Recognizing a ribonuclease P protein with an antibody Fv

A surface that mixes exposed strands, hydrophobic side chains and charged loops asks a binder to bury nonpolar atoms without stranding polar ones. The protein component of ribonuclease P from Candidatus Levybacteria presents such a site.

Target sequence: MFKKENRLAAEVKFNNSRSFSTFQFILKIKKNGFLLNRFGIIVSKKISKKAVERNKIKRILRDALVALNKNMTQGYDMLFIARPGIFNETKEKIRQSAEESLVKAGIVNM

Starting Fv: VH: EVQLVQSGAEVKKPGESLKISCKGSGYRFTFYYIGWVRQMPGKGLEWMGIIDPSDSKTRYSPSFQGQVTISADKSISTAYLQWSSLKASDTAMYYCARDMNGEGGPETLKYWGQGTLVTVSS VL: QSVLTQPPSVSGAPGQRVTISCTGSSSIDEEYTYFHWYQQLPGTAPKLLIYGDNKRPSGVPDRFSGSKSGTSASLAITGLQSEDEADYYCQSSDLLGIDTVFGGGTKLTVL

Predicted starting complex, target first:
């Protein structure tokens, strides 16, 4: 779980958001008007029918994002939606893909 | 500026091997995906597959899985399309293209090479 | 294994509006599938015209617009010009899978 202040509210809509996609996930981003970044992670049954596997993927993404958030521009709502390419992917590759997407979005400076 | 420059036209016989290239410049090569698209003479576009040059992982259209090999050499910013044994039906224009950074995923092709014409005949 | 069906040809006079349809098969996931459009002028590589259903890359005039309805997409061209004479392809991308296909293409003739 993310800290309470970094959890994306369930009602947030991403209809007109910026979107960045990799083999591992879709990232939707919009400004939130708050002081902190908020994160959400969706892993659908299309990725795995086993809840244990879906929860493992969520944990890997969360841990990568917690680490990356230390150096992110703040004030964005971000939704990560897992894609099939995330299955059995290494933690290092998932973090790399997230960082590259955030650089493209202008949220992480290189 | 982003540029994709492909290798020149090829005239080959059935059974021969071939490797054509696509060199990217003007951007961080490993940051973006490279896709390959076939266009047979007088026909439409066909998506063949895509590669992540950073780790060489590929995805193929079901129609092309096992028929061609997509690869990359990130040290020289170059992607490749390769046949081990050409058929006359491989006669086509082949395009490489780089993905667009946005909605639609890695398959949304923004920057295109000029194409490589491959002619396979006896 | 989606299939995208386009009319083989459409035509219009200069200044008119034309639409090109792209009808998707029932296997298309409406929620997570984006449609893109490409223009291919004679003898040239394709050019991305519309992405993410309705967005235009920099440099594409606003007389080109895209829309999505269910599993189908439409490209509209207003103020038709002779240089718009080209082949037009739709493409679908399933963001939760790896299925991406092009439509068969539509030849636009400017009369």
């Amino acid at each position: 779980m993310f800290k309470k202040e970094n959890r994306l509210a369930a009602e947030v809509k991403f209809n007109n958001s910026r979107s960045f996609s990799t083999f591992q996930f879709i990232l939707k981003i919009k400004k939130n008007g708050f002081l902190l970044n908020r994160f959400g992670i969706i892993v659908s049954k299309k990725i795995s029918k086993k809840a244990v596997e879906r929860n493992k993927i969520k944990r890997i993404l969360r841990d990568a994002l917690v680490a990356l958030n230390k150096n992110m521009t703040q004030g964005y709502d971000m939704l990560f939606i897992a894609r099939p390419g995330i299955f059995n992917e290494t933690k290092e590759k998932i973090r790399q893909s997230a960082e590259e997407s955030l650089v493209k979005a202008g949220i992480v400076n290189m | 500026e982003v540029q994709l420059v492909q290798s020149g036209a090829e005239v080959k016989k059935p059974g021969e091997s071939l490797k054509i290239s696509c060199k990217g410049s003007g951007y961080r090569f490993t940051f973006y995906y490279i896709g390959w698209v076939r266009q047979m003479p007088g026909k439409g576009l066909e998506w063949m597959g895509i590669i992540d040059p950073s780790d060489s992982k590929t995805r193929y259209s079901p129609s092309f899985q096992g028929q061609v090999t997509i690869s990359a050499d990130k040290s020289i910013s170059t992607a490749y399309l390769q046949w081990s044994s050409l058929k006359a039906s491989d006669t086509a224009m082949y395009y490489c293209a780089r993905d667009m950074n946005g909605e639609g995923g890695p398959e949304t092709l923004k920057y295109w090479g000029q194409g490589t014409l491959v002619t396979v005949s006896s | 294994q989606s299939v995208l069906t386009q009319p083989p040809s459409v035509s219009g006079a200069p200044g008119q509006r034309v639409t090109i349809s792209c009808t998707g098969s029932s296997s298309i996931d409406e929620e997570y599938t984006y449609f893109h459009w490409y223009q291919q002028l004679p003898g040239t590589a394709p050019k991305l015209l519309i992405y993410g259903d309705n967005k235009r890359p920099s440099g594409v005039p606003d007389r080109f617009s895209g829309s999505k309805s269910g599993t189908s997409a439409s490209l509209a061209i207003t103020g038709l010009q002779s240089e718009d004479e080209a082949d037009y392809y739709c493409q679908s991308s399933d963001l939760l899978g790896i299925d991406t296909v092009f439509g068969g293409g539509t030849k636009l003739t400017v009369l």

Numbering is sequential along each chain. All structures and outcomes here are computed, and none is measured in a laboratory.

Initially, heavy-chain Tyr33, Ile50, Asp52 and Arg59 surround target Phe23, while the light chain reaches target Ile26, Lys46 and Arg83. This Fv is the running best until a mutant outranks it, and only winning edits are carried forward.

Heavy-chain p.Asp52Phe with p.Asn101Trp gives far poorer predicted binding. Heavy-chain Asp52 ordinarily touches target Phe23 and pairs with target Lys93, while heavy-chain Asn101 meets target Phe20 and Lys104. Lost charge or added bulk may be responsible, but the mutant cannot be placed reliably.

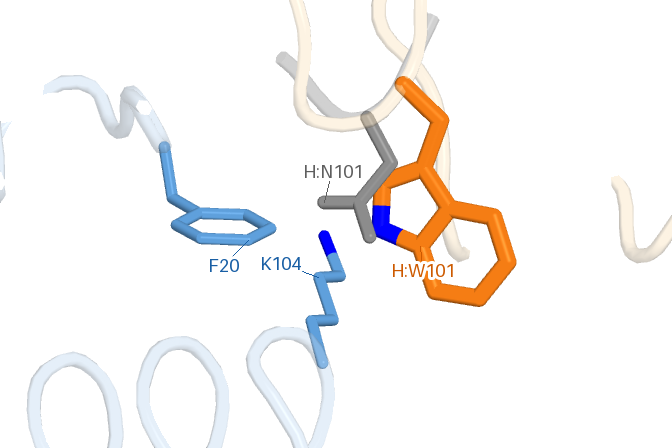
Heavy-chain p.Asn101Trp, with the old side chain gray, the new one orange, and target Phe20 and Lys104 blue. Only one of the repeated predictions is pictured each time, with dashes for its possible hydrogen bonds; the discussion ignores those that don't recur across predictions.

For this binder, heavy-chain p.Ile50Tyr with p.Asp55Glu is predicted to hinder binding severely. The original isoleucine rests against target Phe23, and the aspartate forms a salt bridge with target Lys93. Charge is conserved, which suggests a problem of fit, although the new geometry is uncertain.

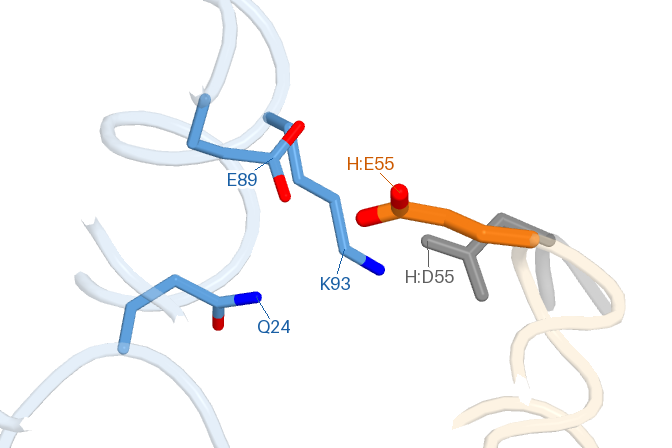
Heavy-chain p.Asp55Glu, superimposed on the earlier pose, with target Gln24, Glu89 and Lys93.

The call for heavy-chain p.Gly105Tyr with p.Glu107Leu is that predicted binding is sharply down. The glycine only grazes target Ser21, but the glutamate pairs with target Arg83. Leucine cannot supply that salt bridge, a plausible cost, though no dependable model of the complex emerges.

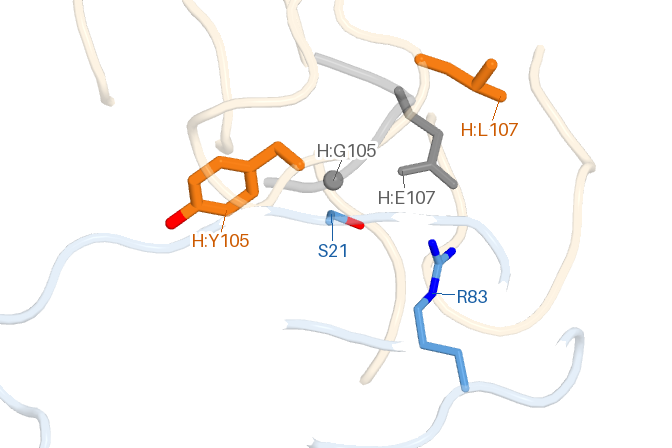
Heavy-chain p.Gly105Tyr and p.Glu107Leu with target Ser21 and Arg83.

Heavy-chain p.Gly105Arg with light-chain p.Leu95Val amounts to a predicted setback. The arginine merely brushes target Ser17, Ser19 and Ser21. Valine preserves the leucine's contact with target Ile26 and its backbone hydrogen bond to target Arg83, so the contacts leave the decline unexplained.

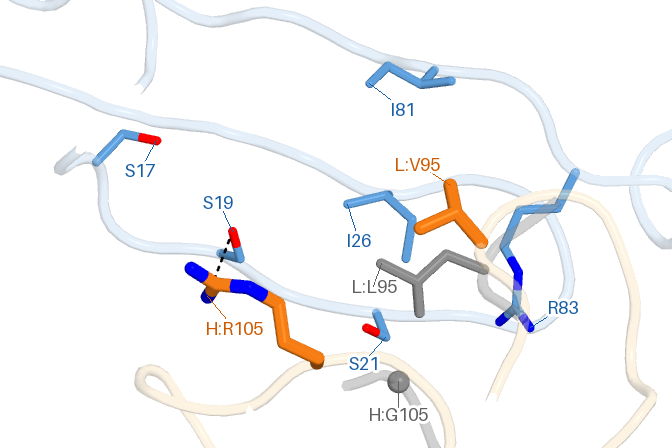
Light-chain p.Leu95Val and heavy-chain p.Gly105Arg with target Ser19, Ser21, Ile26 and Arg83.

What heavy-chain p.Phe31Trp with p.Tyr33Phe produces is tighter predicted binding, and this mutant becomes the running best. Position 31 keeps only target Lys104, giving up target Glu100 and Val103. Position 33 loses its hydroxyl's hydrogen bond to the target Phe23 backbone, but its ring now covers target Ser21 as well as Thr22 and Phe23.

Elsewhere, heavy-chain Asn101 and Gly102 gain hydrogen bonds to the backbone of target Ser21 and Ser19, respectively, while heavy-chain Asp52 and Ser54 release target Lys93. The benefit may come from better seating along the target strand, and neither edit can claim it alone.

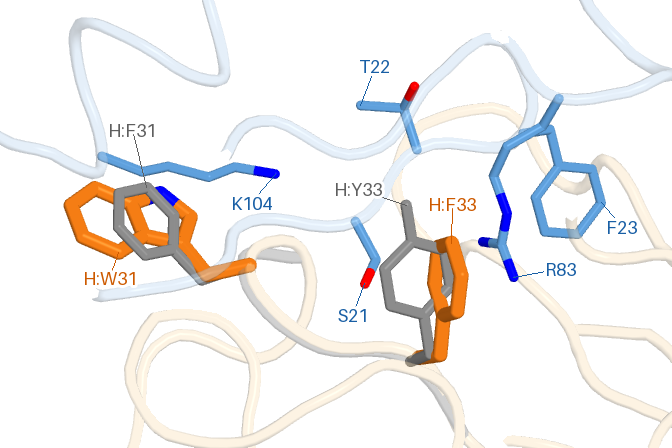
Heavy-chain p.Tyr33Phe and p.Phe31Trp, with the old binder superimposed on the new pose, beside target Ser21, Thr22, Phe23 and Lys104.

The bottom line on heavy-chain p.Gly104His with light-chain p.Leu95Ile is poorer predicted binding. Histidine finds no stable partner where glycine skims target Ser19. Isoleucine retains target Ile26 and Arg83 but loses target Lys28. These small changes do not identify which edit is costly.

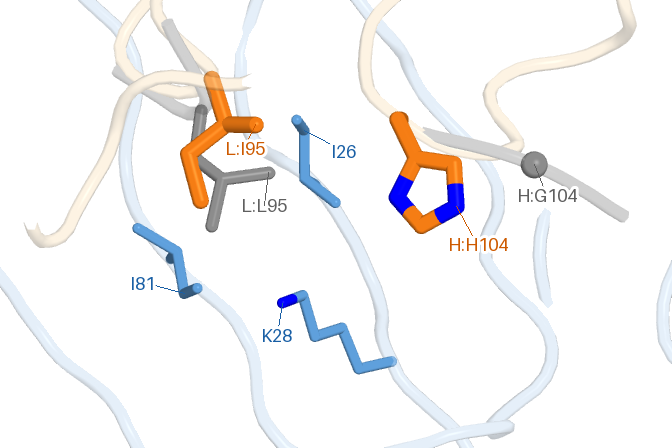
Light-chain p.Leu95Ile and heavy-chain p.Gly104His with target Ile26, Lys28 and Ile81.

Heavy-chain p.Asn101Glu with light-chain p.Gly97Tyr is expected to hinder binding greatly. Tyrosine adds packing against target Pro84 and a hydrogen bond to the target Lys46 backbone. Glutamate, however, forfeits the asparagine's hold on target Phe20 and Ser21, a loss that may outweigh those gains.

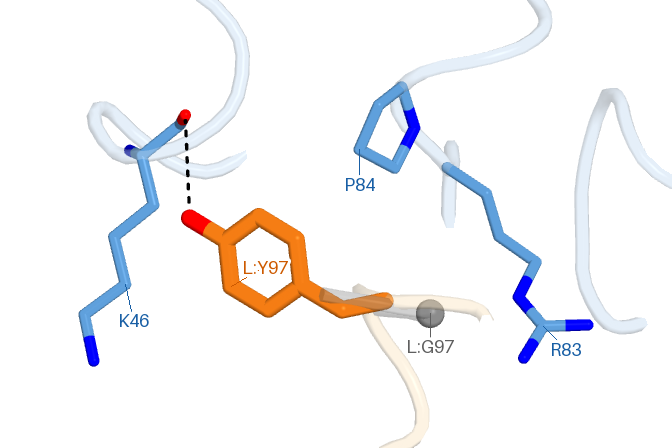
Light-chain p.Gly97Tyr with target Lys46, Arg83 and Pro84.

With heavy-chain p.Trp31Glu and light-chain p.Ile98Gln, computed binding is far down. Glutamate still touches target Lys104 and adds a backbone hydrogen bond, but forms no salt bridge. Position 98 shifts from target Lys46 to Pro84. Both replacements are polar and probably cost more to strip of water.

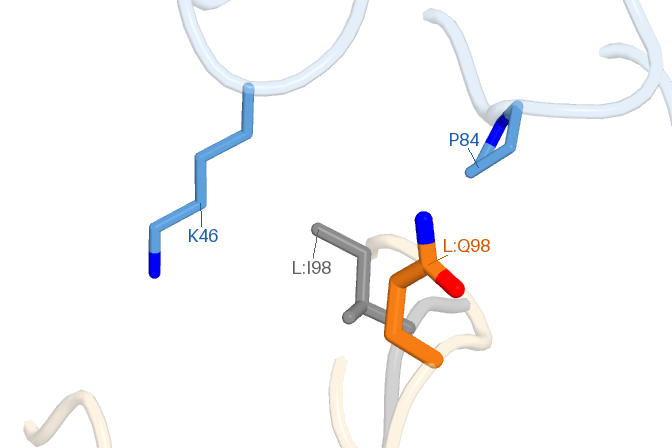
Light-chain p.Ile98Gln with target Lys46 and Pro84.

Heavy-chain p.Gly102Phe with light-chain p.Leu96Met is a modelled setback. Phenylalanine reaches target Phe20 and Lys104, but the glycine's backbone hydrogen bonds to target Arg18 and Ser19 disappear. Methionine exchanges target Ser44 and Lys46 for Ile47 and Ile81. New hydrophobic contact apparently fails to repay the lost backbone pairing.

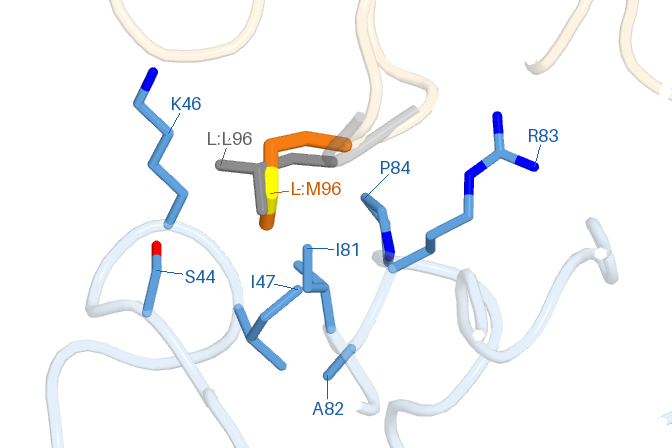
Light-chain p.Leu96Met with target Ser44, Lys46, Ile47 and Ile81.

Heavy-chain p.Gly102Arg with light-chain p.Asp94Lys produces much weaker predicted binding. The edits replace the glycine bonded to target Arg18 and Ser19 and reverse a charge near target Arg83. Repulsion from these arginines is plausible, but the mutant's placement is too uncertain to tell.

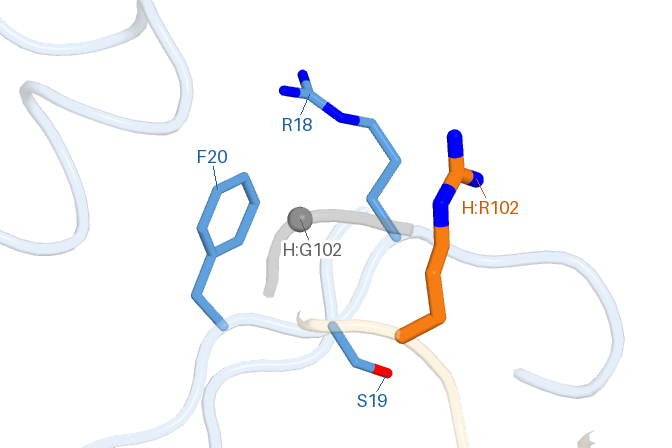
Heavy-chain p.Gly102Arg, superimposed on the earlier pose, with target Arg18, Ser19 and Phe20.

The bottom line on light-chain p.Leu95Ile with p.Gly97Phe is improved predicted binding, and both edits join the running best. Where glycine hardly reaches target Arg83 and Pro84, phenylalanine lies against target Lys46, Ile47 and Pro84. Isoleucine again keeps target Ile26 and Arg83 while losing Lys28.

Light-chain Glu31 also gains a salt bridge with target Lys46, and light-chain Ile98 moves onto target Phe23 and Arg83. The ring plausibly covers an underused nonpolar patch, though its contribution is not isolated.

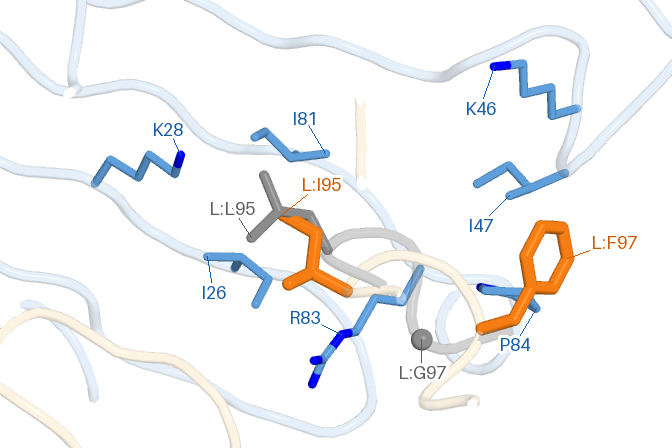
Light-chain p.Leu95Ile and p.Gly97Phe with target Ile26, Lys46, Ile47 and Pro84.

For this binder, heavy-chain p.Pro106Leu with light-chain p.Ile98Leu is predicted to be roughly binding-neutral. Position 106 adds target Ser19 and Ser21 to its contact with target Ile26, and position 98 stays on target Phe23 and Arg83. The extra contact brings no evident advantage, and the running best stands.

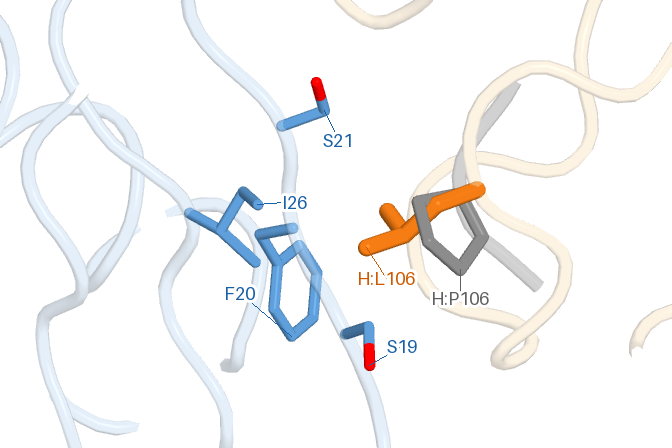
Heavy-chain p.Pro106Leu with target Ser19, Phe20, Ser21 and Ile26.

The call for heavy-chain p.Arg59Leu with p.Asn101Tyr is that predicted binding is down. Leucine, like arginine, touches target Phe23. Tyrosine meets target Phe20 and Lys104 but lacks the asparagine's hydrogen bond to target Ser21, and heavy-chain Gly102 loses its bond to target Arg18. Disturbed strand recognition is a likely cause.

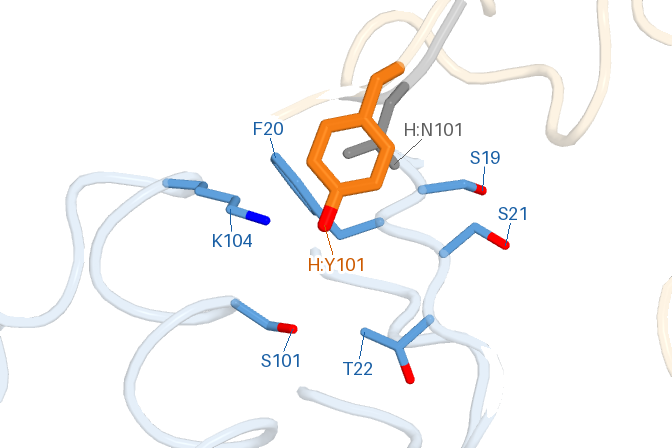
Heavy-chain p.Asn101Tyr with target Phe20, Ser21 and Lys104.

Light-chain p.Ile95Leu with p.Phe97Leu amounts to a predicted setback. Position 95 keeps its partners, but position 97 withdraws from target Lys46 and Ile47 and only grazes Pro84. Light-chain Glu31 also loses its salt bridge. Leucine seems unable to span the patch that the ring covers.

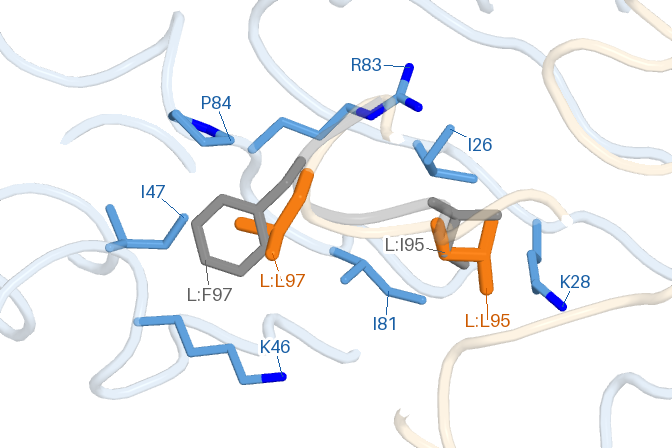
Light-chain p.Ile95Leu and p.Phe97Leu with target Ile26, Lys46, Ile47 and Pro84.

What heavy-chain p.Gly104Tyr with light-chain p.Ile95Trp produces is far weaker modelled binding. Tyrosine, like glycine, only skims target Ser17 and Ser19, while tryptophan adds target Ile81. Meanwhile, heavy-chain Asn101 loses target Phe20 and Ser21, and heavy-chain Gly102 loses target Arg18. Added bulk may lever that loop away from the strand.

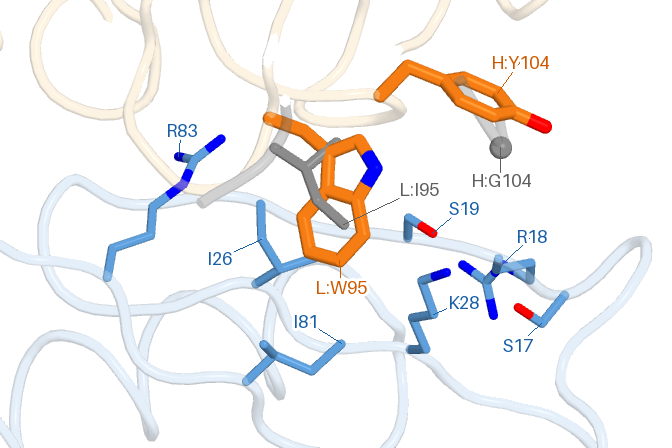
Light-chain p.Ile95Trp and heavy-chain p.Gly104Tyr with target Ser17, Ser19, Ile26 and Ile81.

Heavy-chain p.Asn101Tyr with light-chain p.Glu31Ala gives poorer predicted binding. Tyrosine again gains target Lys104 while the loop sheds hydrogen bonds to target Ser21 and Arg18. Alanine removes a salt bridge with target Lys46. Either loss could contribute.

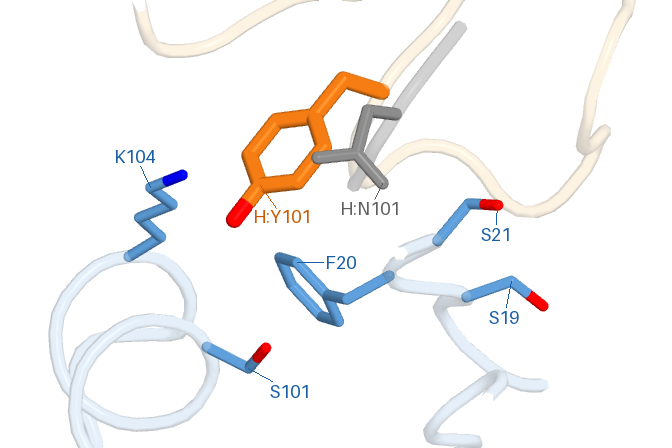
Heavy-chain p.Asn101Tyr with target Ser19, Phe20, Ser21 and Lys104.

The overall best design carries heavy-chain p.Phe31Trp and p.Tyr33Phe with light-chain p.Leu95Ile and p.Gly97Phe. Its interface is confidently modelled, and its predicted binding is far better than that of the starting Fv.

Final Fv: VH: EVQLVQSGAEVKKPGESLKISCKGSGYRFTWYFIGWVRQMPGKGLEWMGIIDPSDSKTRYSPSFQGQVTISADKSISTAYLQWSSLKASDTAMYYCARDMNGEGGPETLKYWGQGTLVTVSS VL: QSVLTQPPSVSGAPGQRVTISCTGSSSIDEEYTYFHWYQQLPGTAPKLLIYGDNKRPSGVPDRFSGSKSGTSASLAITGLQSEDEADYYCQSSDILFIDTVFGGGTKLTVL

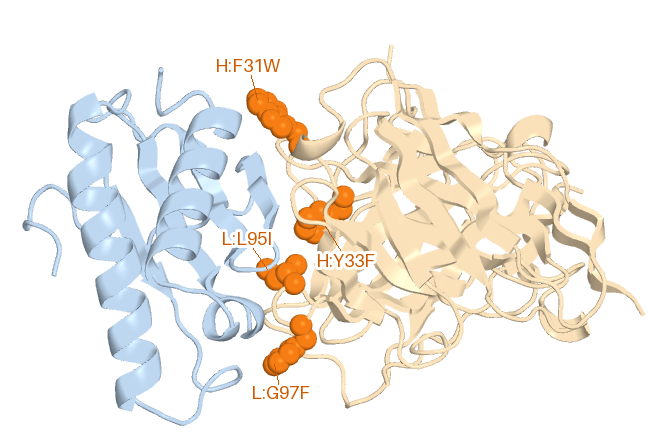
The final complex, with the target pale blue, the binder pale orange and the changed side chains as orange spheres.

The predictions favor a binder that follows the target strand from Arg18 to Ser21, using a compact amide at heavy-chain 101 and glycine at heavy-chain 102. Around it they favor aromatic faces: heavy-chain Trp31 on target Lys104, heavy-chain Phe33 over target Ser21 to Phe23, and light-chain Phe97 across target Lys46, Ile47 and Pro84. A medium aliphatic side chain at light-chain 95 suits target Ile26.

The favored design also keeps heavy-chain Ile50, Asp52 and Arg59 around target Phe23, and it matches charges. Heavy-chain Asp55, Lys57 and Glu107 pair with target Lys93, Glu89 and Arg83, respectively, and light-chain Asp29 and Glu31 with target Lys46.

Because the edits come in pairs, these preferences remain inferences. On balance, the predictions discourage enlarging heavy-chain Gly102, Gly104 or Gly105, replacing salt-bridging acids with nonpolar residues, and buying extra packing at the expense of hydrogen bonds to the target strand.